Substitutions in a nanobody against a YchJ family protein

The target was a YchJ family protein from Pedobacter chitinilyticus, possibly a single domain of it. Its site combined helices, strands and loops rich in aromatic side chains.

Target: MICSCSSGKPYAQCCEVYHLKEALPQSAELLMRSRYSAYALHLIDYLWDTTHPAKRQLYNKVDMAQWARANHWLKLEIVSAKKHVVEFKAYYQKGLQQYVHHERSQFKKEKEQWYYFSGDHFH

Starting nanobody: QVQLQESGGGLVQAGGSLRLSCAVSGITVSIAFMYWYRQAPGKQRELVAIIYSSGSTEYADSAKGRFTISRDNTKNTVYLQMDNLKPEDTAVYYCNALLFMGQYWGQGTQVTVSS

Modelled complex:
Amino acid sequence: MICSCSSGKPYAQCCEVYHLKEALPQSAELLMRSRYSAYALHLIDYLWDTTHPAKRQLYNKVDMAQWARANHWLKLEIVSAKKHVVEFKAYYQKGLQQYVHHERSQFKKEKEQWYYFSGDHFH
Amino acid sequence: QVQLQESGGGLVQAGGSLRLSCAVSGITVSIAFMYWYRQAPGKQRELVAIIYSSGSTEYADSAKGRFTISRDNTKNTVYLQMDNLKPEDTAVYYCNALLFMGQYWGQGTQVTVSS
């Protein structure tokens, strides 16, 4: 199956290695793609584990699962990617309505592992 | 920047009512999942009510039949109507928004129910 992160690659050759913990994403962009794919596949523990430890207290796994399951995930567009900052548009659908989530997200690397830290939402 | 500001808390006698408000900026409440949580001293934060982007609602067992979550999309505000209050409802009440990768918290408003 084609990876839901919109890389155009098969899942097995893209995000699956990260979801199976066989490799770590080596950039903020790769982490962002793997997290989008995790939302689409409802891999809540992966989303939790890749959220920066200092920020995890803001989140509830049950709530994250509800969000992931309530949406049909369409595509991810990477608008720009820098070392610690990824700007993206995430396309998703609820029922017949389509939505675009546009965010500039901050990522941090700790001991060779990248984490999602925070993001600024565009209207 | 996303900001949530709760108001409407206070002291009320058992059996009374309060209406909490959560004014939201930086995101649109109608596309987010909006939550009320509460935390009593020495206890873990617990869910009270949810209003989903669809408008569907869910309630914790302790709130069913007494509390009503609602929203006003024109004011970008979420409400919690609390009726038949009990001393056990004494807690700091937090508004919370979930929009994709972000979950955001307000500072909380104190509700105290005296017997």
């Amino acid at each position: 199956m084609i990876c839901s992160c919109s890389s155009g690659k098969p899942y097995a050759q893209c995000c699956e290695v990260y979801h199976l913990k066989e490799a770590l994403p080596q950039s903020a962009e790769l982490l962002m793609r793997s997290r989008y794919s995790a939302y689409a596949l409802h891999l809540i523990d992966y989303l939790w584990d890749t959220t920066h430890p200092a920020k995890r207290q803001l989140y509830n796994k049950v709530d994250m699962a509800q969000w992931a399951r309530a949406n049909h995930w369409l595509k991810l567009e990477i608008v720009s990617a820098k070392k610690h900052v990824v700007e993206f548009k995430a396309y998703y659908q609820k029922g017949l309505q389509q939505y675009v989530h546009h965010e500039r997200s901050q990522f941090k690397k700790e001991k060779e592992q990248w984490y999602y830290f925070s993001g600024d939402h565009f209207h | 920047q996303v900001q949530l500001q709760e108001s409407g808390g206070g002291l009320v006698q058992a059996g009374g009512s309060l209406r909490l408000s959560c004014a939201v900026s930086g995101i649109t409440v109608s596309i987010a999942f909006m939550y009320w949580y509460r935390q009593a001293p020495g206890k873990q934060r617990e869910l009270v009510a949810i209003i989903y982007s669809s408008g569907s609602t869910e309630y914790a067992d302790s709130a069913k039949g007494r509390f009503t979550i609602s929203r006003d999309n024109t004011k970008n505000t979420v409400y919690l109507q609390m009726d038949n209050l009990k001393p056990e409802d004494t807690a700091v009440y937090y508004c919370n928004a979930l929009l994709f990768m972000g979950q955001y918290w307000g500072q909380g408003t104190q509700v105290t129910v005296s017997s």

Residues were numbered sequentially along each chain, not by an antibody scheme. No binder was made or assayed, and all structures and binding effects were predicted. Initially, the binder's CDR3 lay among target residues including Y39, Y59, W67 and F88, while CDR1 and CDR2 met the target around Q66, K94 and Y99. Each mutant was built from and compared with the template, the best design so far.

Mutant 1. With Y to D at position 52, N to S at position 96 and L to F at position 98, predicted affinity rose sharply. In CDR3, F98 kept the leucine's contacts with target D63 and W67 and added Y59 and M64, plausibly filling that space better. Position 52 gave up its hydrogen bond to target Q66 and only grazed K94, while position 96 made no lasting contact. Credit could not be divided, and all three were carried into the new template.

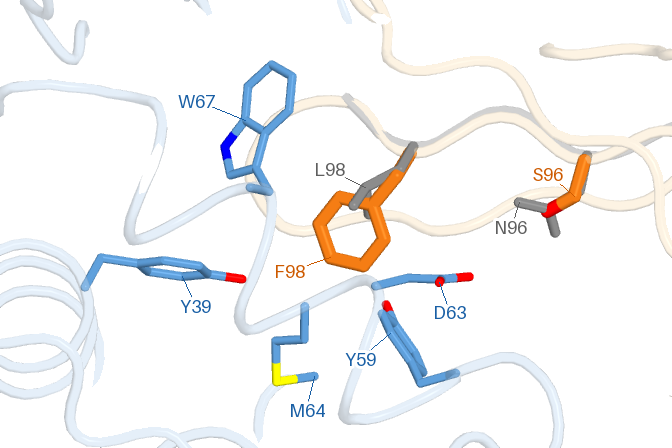
L to F at position 98 and N to S at position 96 (old side chains gray, new orange), with target Y59, D63, M64 and W67 in blue. Each close-up shows one of several predicted models, with close polar atoms joined by dashes; only those that persist from model to model count as bonds in the text.

Mutant 2. Changing F to D at position 33, D to F at position 52 and L to M at position 99 weakened predicted binding. The CDR1 ring at 33 had covered target Q66, W67 and A70, but aspartate met only W67. M99 lost target H101, and F52 merely brushed Q66. Reduced nonpolar contact was a possible cause.

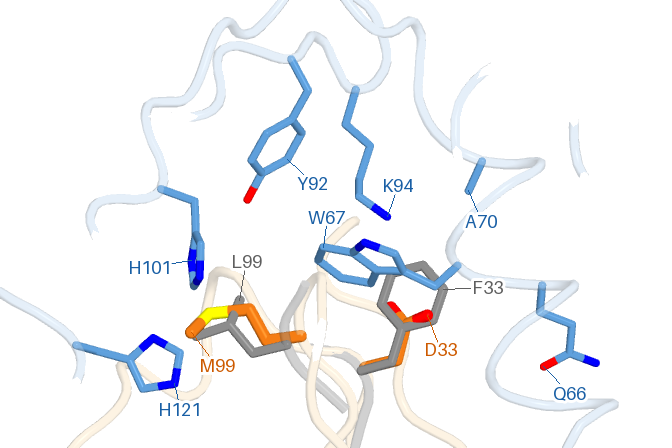
L to M at position 99 and F to D at position 33, with target Q66, W67, A70 and H101.

Mutant 3. Predicted affinity was lower with I to R at position 50, S to R at position 53 and G to W at position 102. R50 hydrogen-bonded to target Q66, R53 left K94 for W67, A70 and N71, and W102 bonded to E103 and Y116. Binder I27 lost target H121. The added contacts did not explain the decline, though burying large charged groups can be costly.

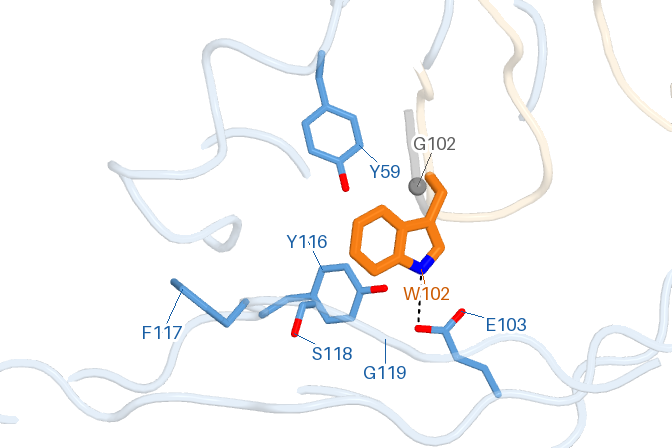
G to W at position 102, with target E103, Y116, S118 and G119.

Mutant 4. A to M at position 32 lowered predicted affinity. The CDR1 alanine had grazed target W67, whereas methionine found no stable partner. Among other shifts, binder S53 lost target K94 and binder Y104 lost its bond to target H121, suggesting that the bulkier residue disturbed the loops.

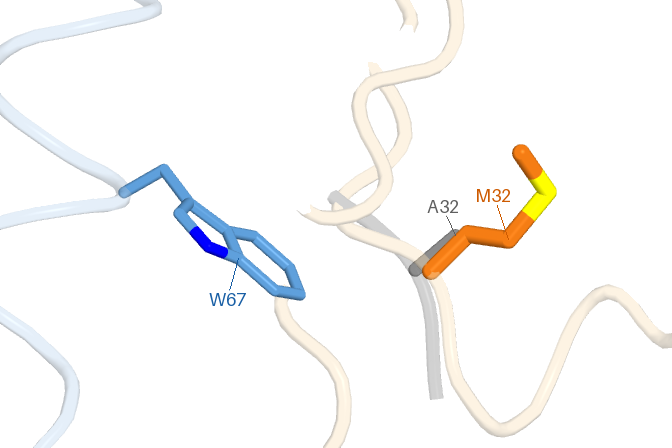
A to M at position 32, with target W67.

Mutant 5. Predicted binding was weaker after D to N at position 52. The faint CDR2 contact with target K94 vanished, and binder L99 lost target H121. Because the side chains are similar in size, the aspartate's charge may have helped by attracting the lysine, even without a salt bridge.

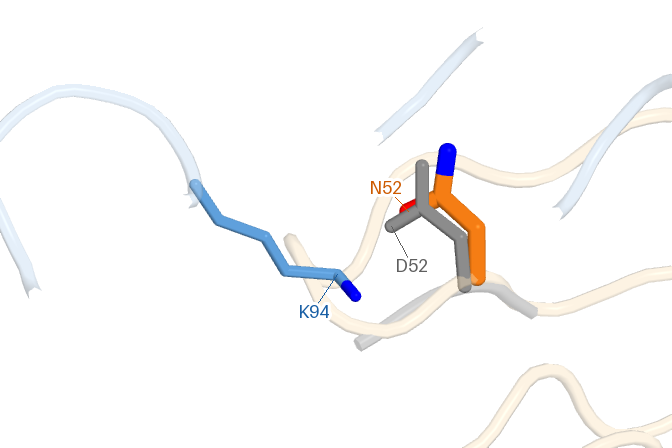
D to N at position 52, with target K94.

Mutant 6. This mutant combined I to P at position 27, Y to F at position 35 and S to H at position 53, and predicted affinity fell. P27 still met target H121, and H53 added W67, Y99 and a bond to N71. However, F35 lacked the hydroxyl that had bonded to target Q66, and binder L99 lost target W67. Those losses may have outweighed the gains.

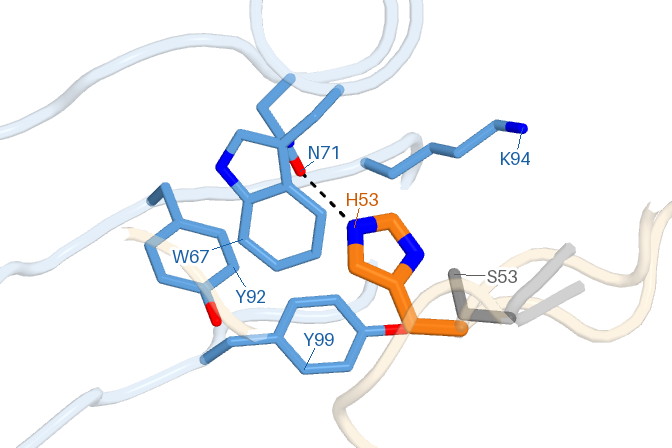
S to H at position 53, with target W67, N71, K94 and Y99.

Mutant 7. I to L at position 50, S to A at position 53 and Y to R at position 104 made predicted binding much weaker. Position 50 still only skimmed target Q66, and A53 loosened the contact with K94. R104 exchanged the tyrosine's bond to target H121 for one to the G119 backbone. No substitution could be singled out from this mutant alone.

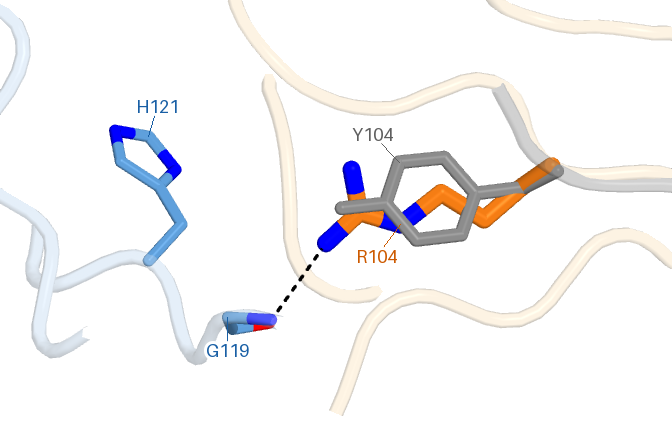
Y to R at position 104, with target G119 and H121.

Mutant 8. On changing G to I at position 102, predicted affinity fell steeply. The CDR3 glycine had hardly met target Y59. Isoleucine pressed against target E103 and G119, and binder Y104 lost its bond to H121. A branched, nonpolar side chain probably fitted poorly beside the glutamate's charge.

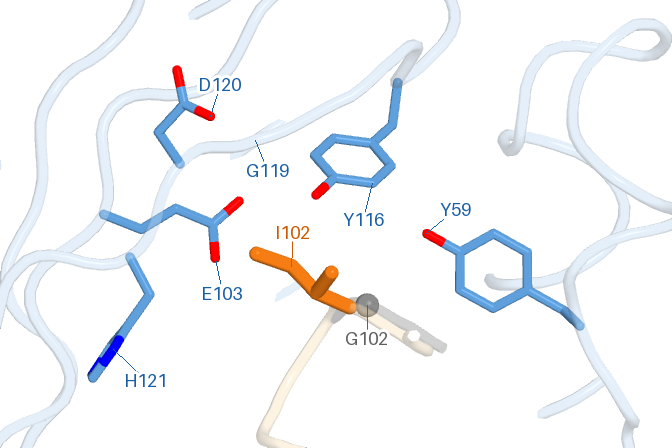
G to I at position 102, with target Y59, E103, G119 and H121.

Mutant 9. F to W at position 98 gave lower predicted affinity. Tryptophan met the same target residues, Y59, D63, M64 and W67, but the backbone bond of binder F100 moved from target Y39 to W67. Binder S53 and L99 also lost contacts. The larger ring may have displaced its neighbours.

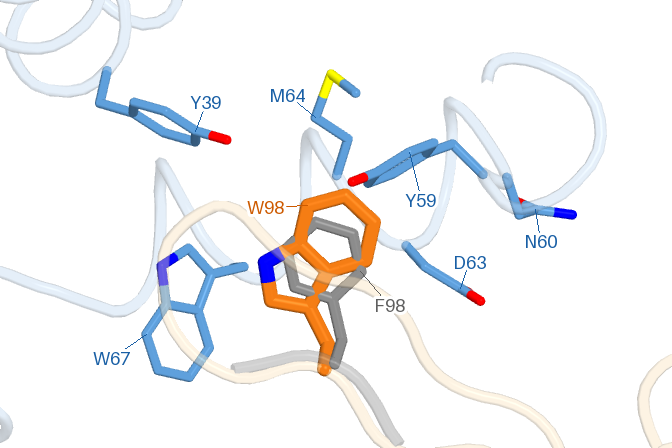
F to W at position 98, with target Y39, Y59, D63, M64 and W67.

Mutant 10. Predicted affinity was about the same with G to H at position 102, so glycine stayed. Histidine hydrogen-bonded to target E103 and Y116, while binder S53 lost target K94 and binder M101 lost target F88. A polar ring seemed to suit this spot better than isoleucine, but brought no net benefit.

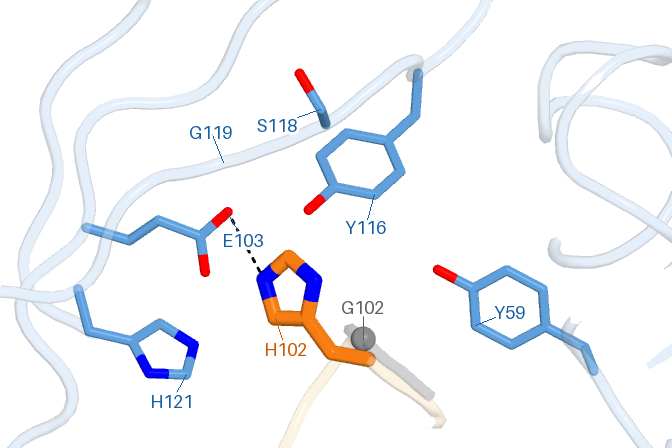
G to H at position 102, with target E103, Y116, G119 and H121.

Mutant 11. With F to N at position 98, L to I at position 99 and F to Y at position 100, predicted binding was far weaker. No reliable bound arrangement emerged, so the new contacts could not be read. The original CDR3 residues had all met target W67, and altering them together may have undone the hydrophobic centre of the interface.

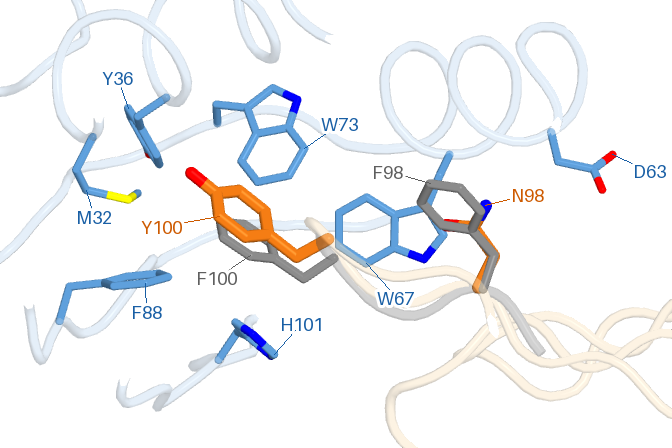
F to Y at position 100 and F to N at position 98, with target Y36, D63, W67, W73 and F88.

Mutant 12. Predicted affinity fell with I to N at position 50, F to D at position 100 and Y to G at position 104. The nanobody docked differently: D100 formed a salt bridge with target R35, N50 bonded to H121, and G104 grazed W67. F100 had occupied a pocket lined by target Y36, W67, W73 and F88, which would probably disfavor a charge.

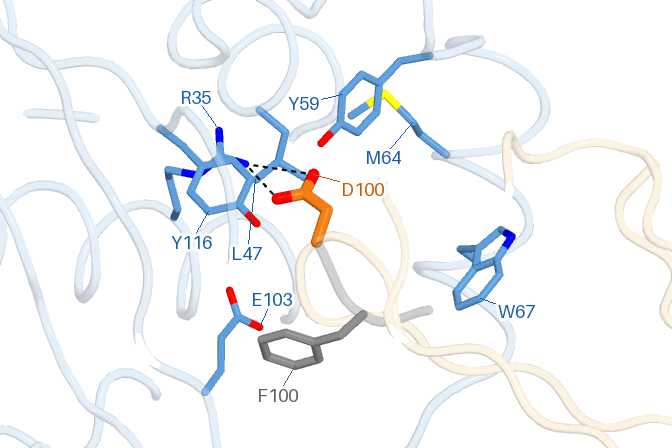
F to D at position 100, with target R35, M64 and W67.

Mutant 13. Q to V at position 103 cut predicted affinity sharply. The CDR3 glutamine had hydrogen-bonded to target D63 and the N60 backbone. Valine rested against target L58 and Y59 but could replace neither bond, and binder Y35, F98 and L99 each lost contact too. The amide appeared to anchor the loop.

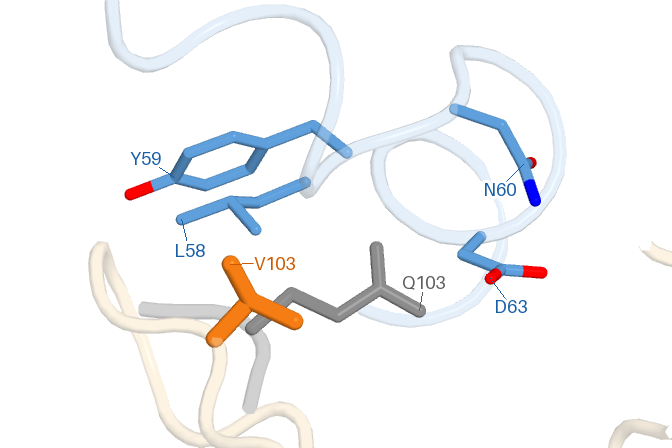
Q to V at position 103, with target L58, Y59, N60 and D63.

Mutant 14. I to L at position 50, this time alone, raised predicted affinity, and the mutant became the template. Both CDR2 side chains only skimmed target Q66, so the contacts did not explain the gain. The result suggested that mutant 7 had suffered from its other substitutions.

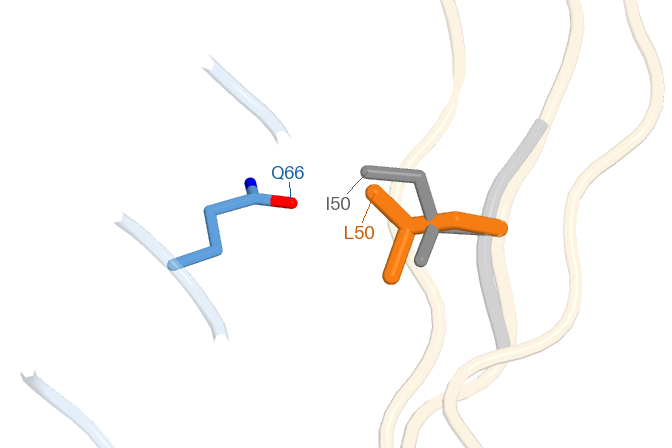
I to L at position 50, with target Q66.

Mutant 15. Predicted binding was much weaker with I to V at position 31, F to M at position 33 and S to R at position 54. V31 kept target Y99 and gained a backbone bond to K94, while R54 scarcely reached A70. M33 lost the ring's contacts with target A70 and K94, and binder M101 lost target F88. The missing ring was again a possible cause.

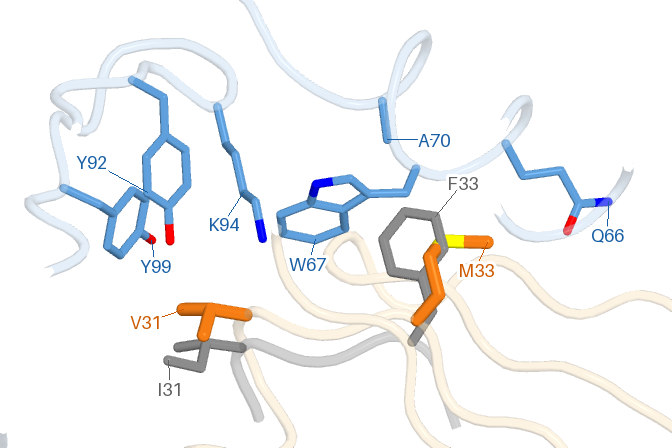
F to M at position 33 and I to V at position 31, with target W67, A70, K94 and Y99.

Mutant 16. F to V at position 100 left predicted affinity essentially unchanged and was not kept. Valine lost target Y36, F88 and A90 but gained Y92, retaining W67, W73, H101 and the backbone bond to Y39. The pocket apparently accepted a smaller hydrophobic residue.

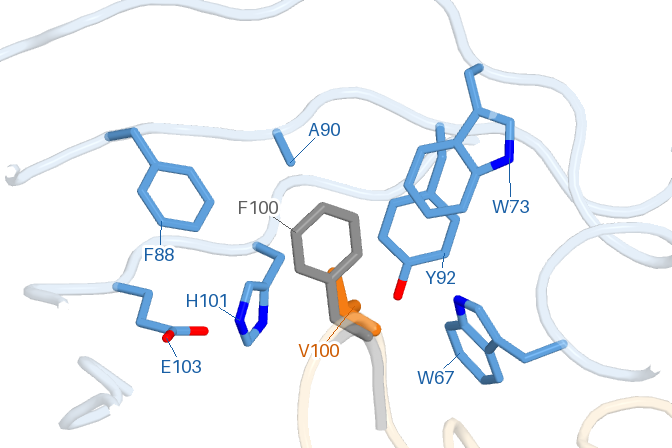
F to V at position 100, with target W67, W73, F88, Y92 and H101.

Mutant 17. After I to V at position 27, predicted binding was about as strong, and isoleucine was retained. The shorter side chain drew back from target H121, suggesting that this CDR1 contact contributed little.

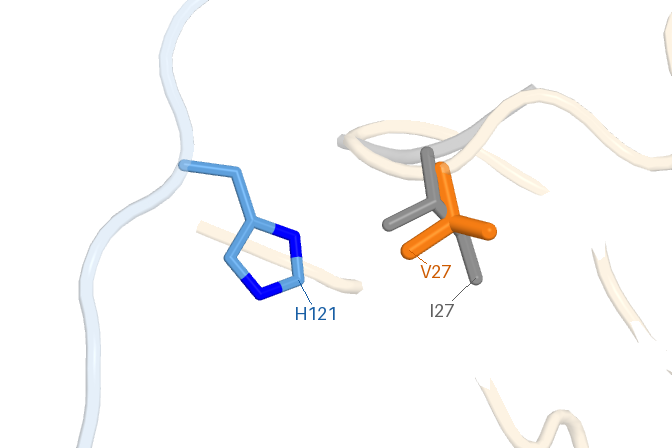
I to V at position 27, with target H121.

Mutant 18. F to L at position 33, Y to F at position 35 and S to G at position 53 together lowered predicted affinity. L33 lost target A70 and K94, F35 lost the bond to Q66, and G53 hardly reached K94. Each thinned the contact along this edge, and their effects could not be separated.

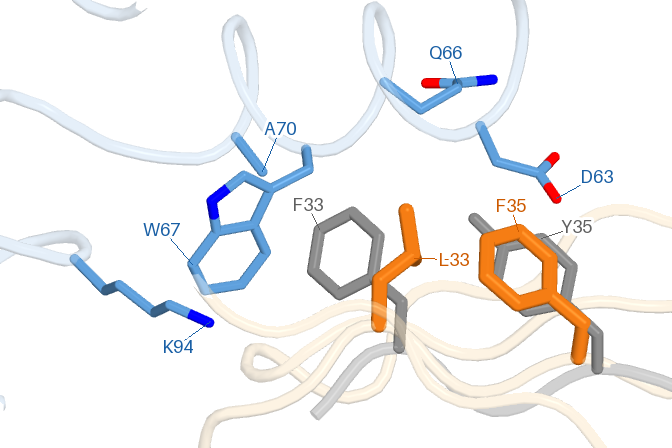
F to L at position 33 and Y to F at position 35, with target Q66, W67, A70 and K94.

Mutant 19. Predicted affinity was far lower with L to I at position 50, F to L at position 98 and L to D at position 99. Position 50 reverted to the less favored isoleucine, still grazing target Q66, and L98 lost Y59. D99 largely withdrew from target W67, H101 and H121, whose rings probably suited a nonpolar neighbour better. Binder Y35 also lost its bond to target Q66.

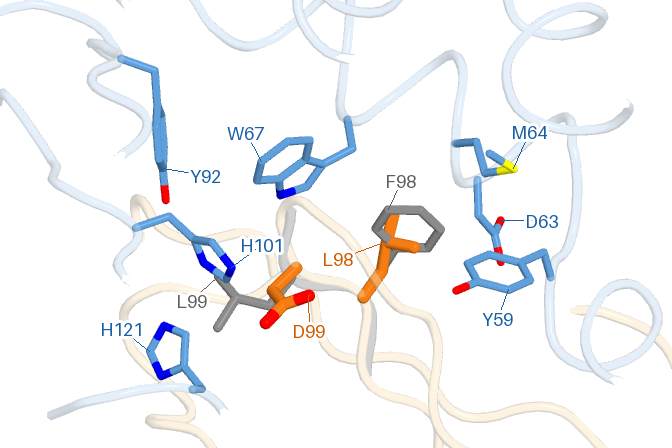
F to L at position 98 and L to D at position 99, with target Y59, W67, H101 and H121.

The best design was mutant 14, with L50, D52, S96 and F98. Its predicted affinity was far higher than that of the starting nanobody, and its interface was modelled with confidence.

Final nanobody: QVQLQESGGGLVQAGGSLRLSCAVSGITVSIAFMYWYRQAPGKQRELVALIDSSGSTEYADSAKGRFTISRDNTKNTVYLQMDNLKPEDTAVYYCSAFLFMGQYWGQGTQVTVSS

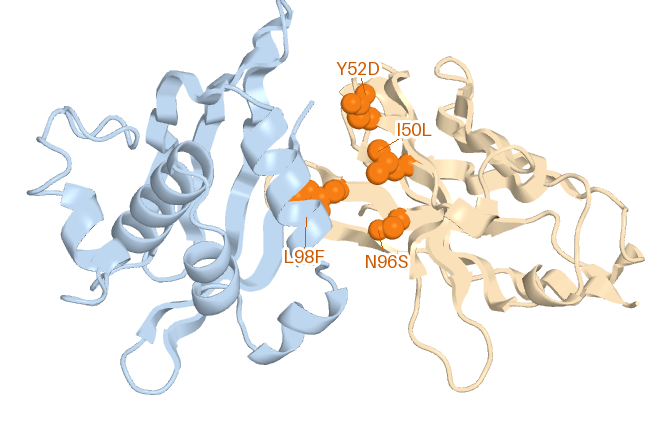
The final complex, with the target pale blue, the binder pale orange and side chains differing from the start as orange spheres.

The predictions favored a hydrophobic CDR3 core held by polar anchors. Binder position 98 preferred phenylalanine to tryptophan against target Y59, M64 and W67, and position 100 accepted either phenylalanine or valine. Binder L99 lay against target W67 and H101, and binder M101, never varied, against target Y39 and F88. Position 103 called for glutamine's hydrogen bonds to target N60 and D63, while position 102 tolerated glycine or histidine. In CDR2, leucine at 50 and aspartate at 52 were favored. The case for keeping binder F33, Y35, S53, L99 and Y104 rested only on combined substitutions.

The predictions argued against methionine at binder position 32, isoleucine at 102, valine at 103 and, less certainly, aspartate at 33, 99 or 100. Larger side chains that added contacts did not reliably raise predicted affinity, and often came with losses elsewhere in the interface.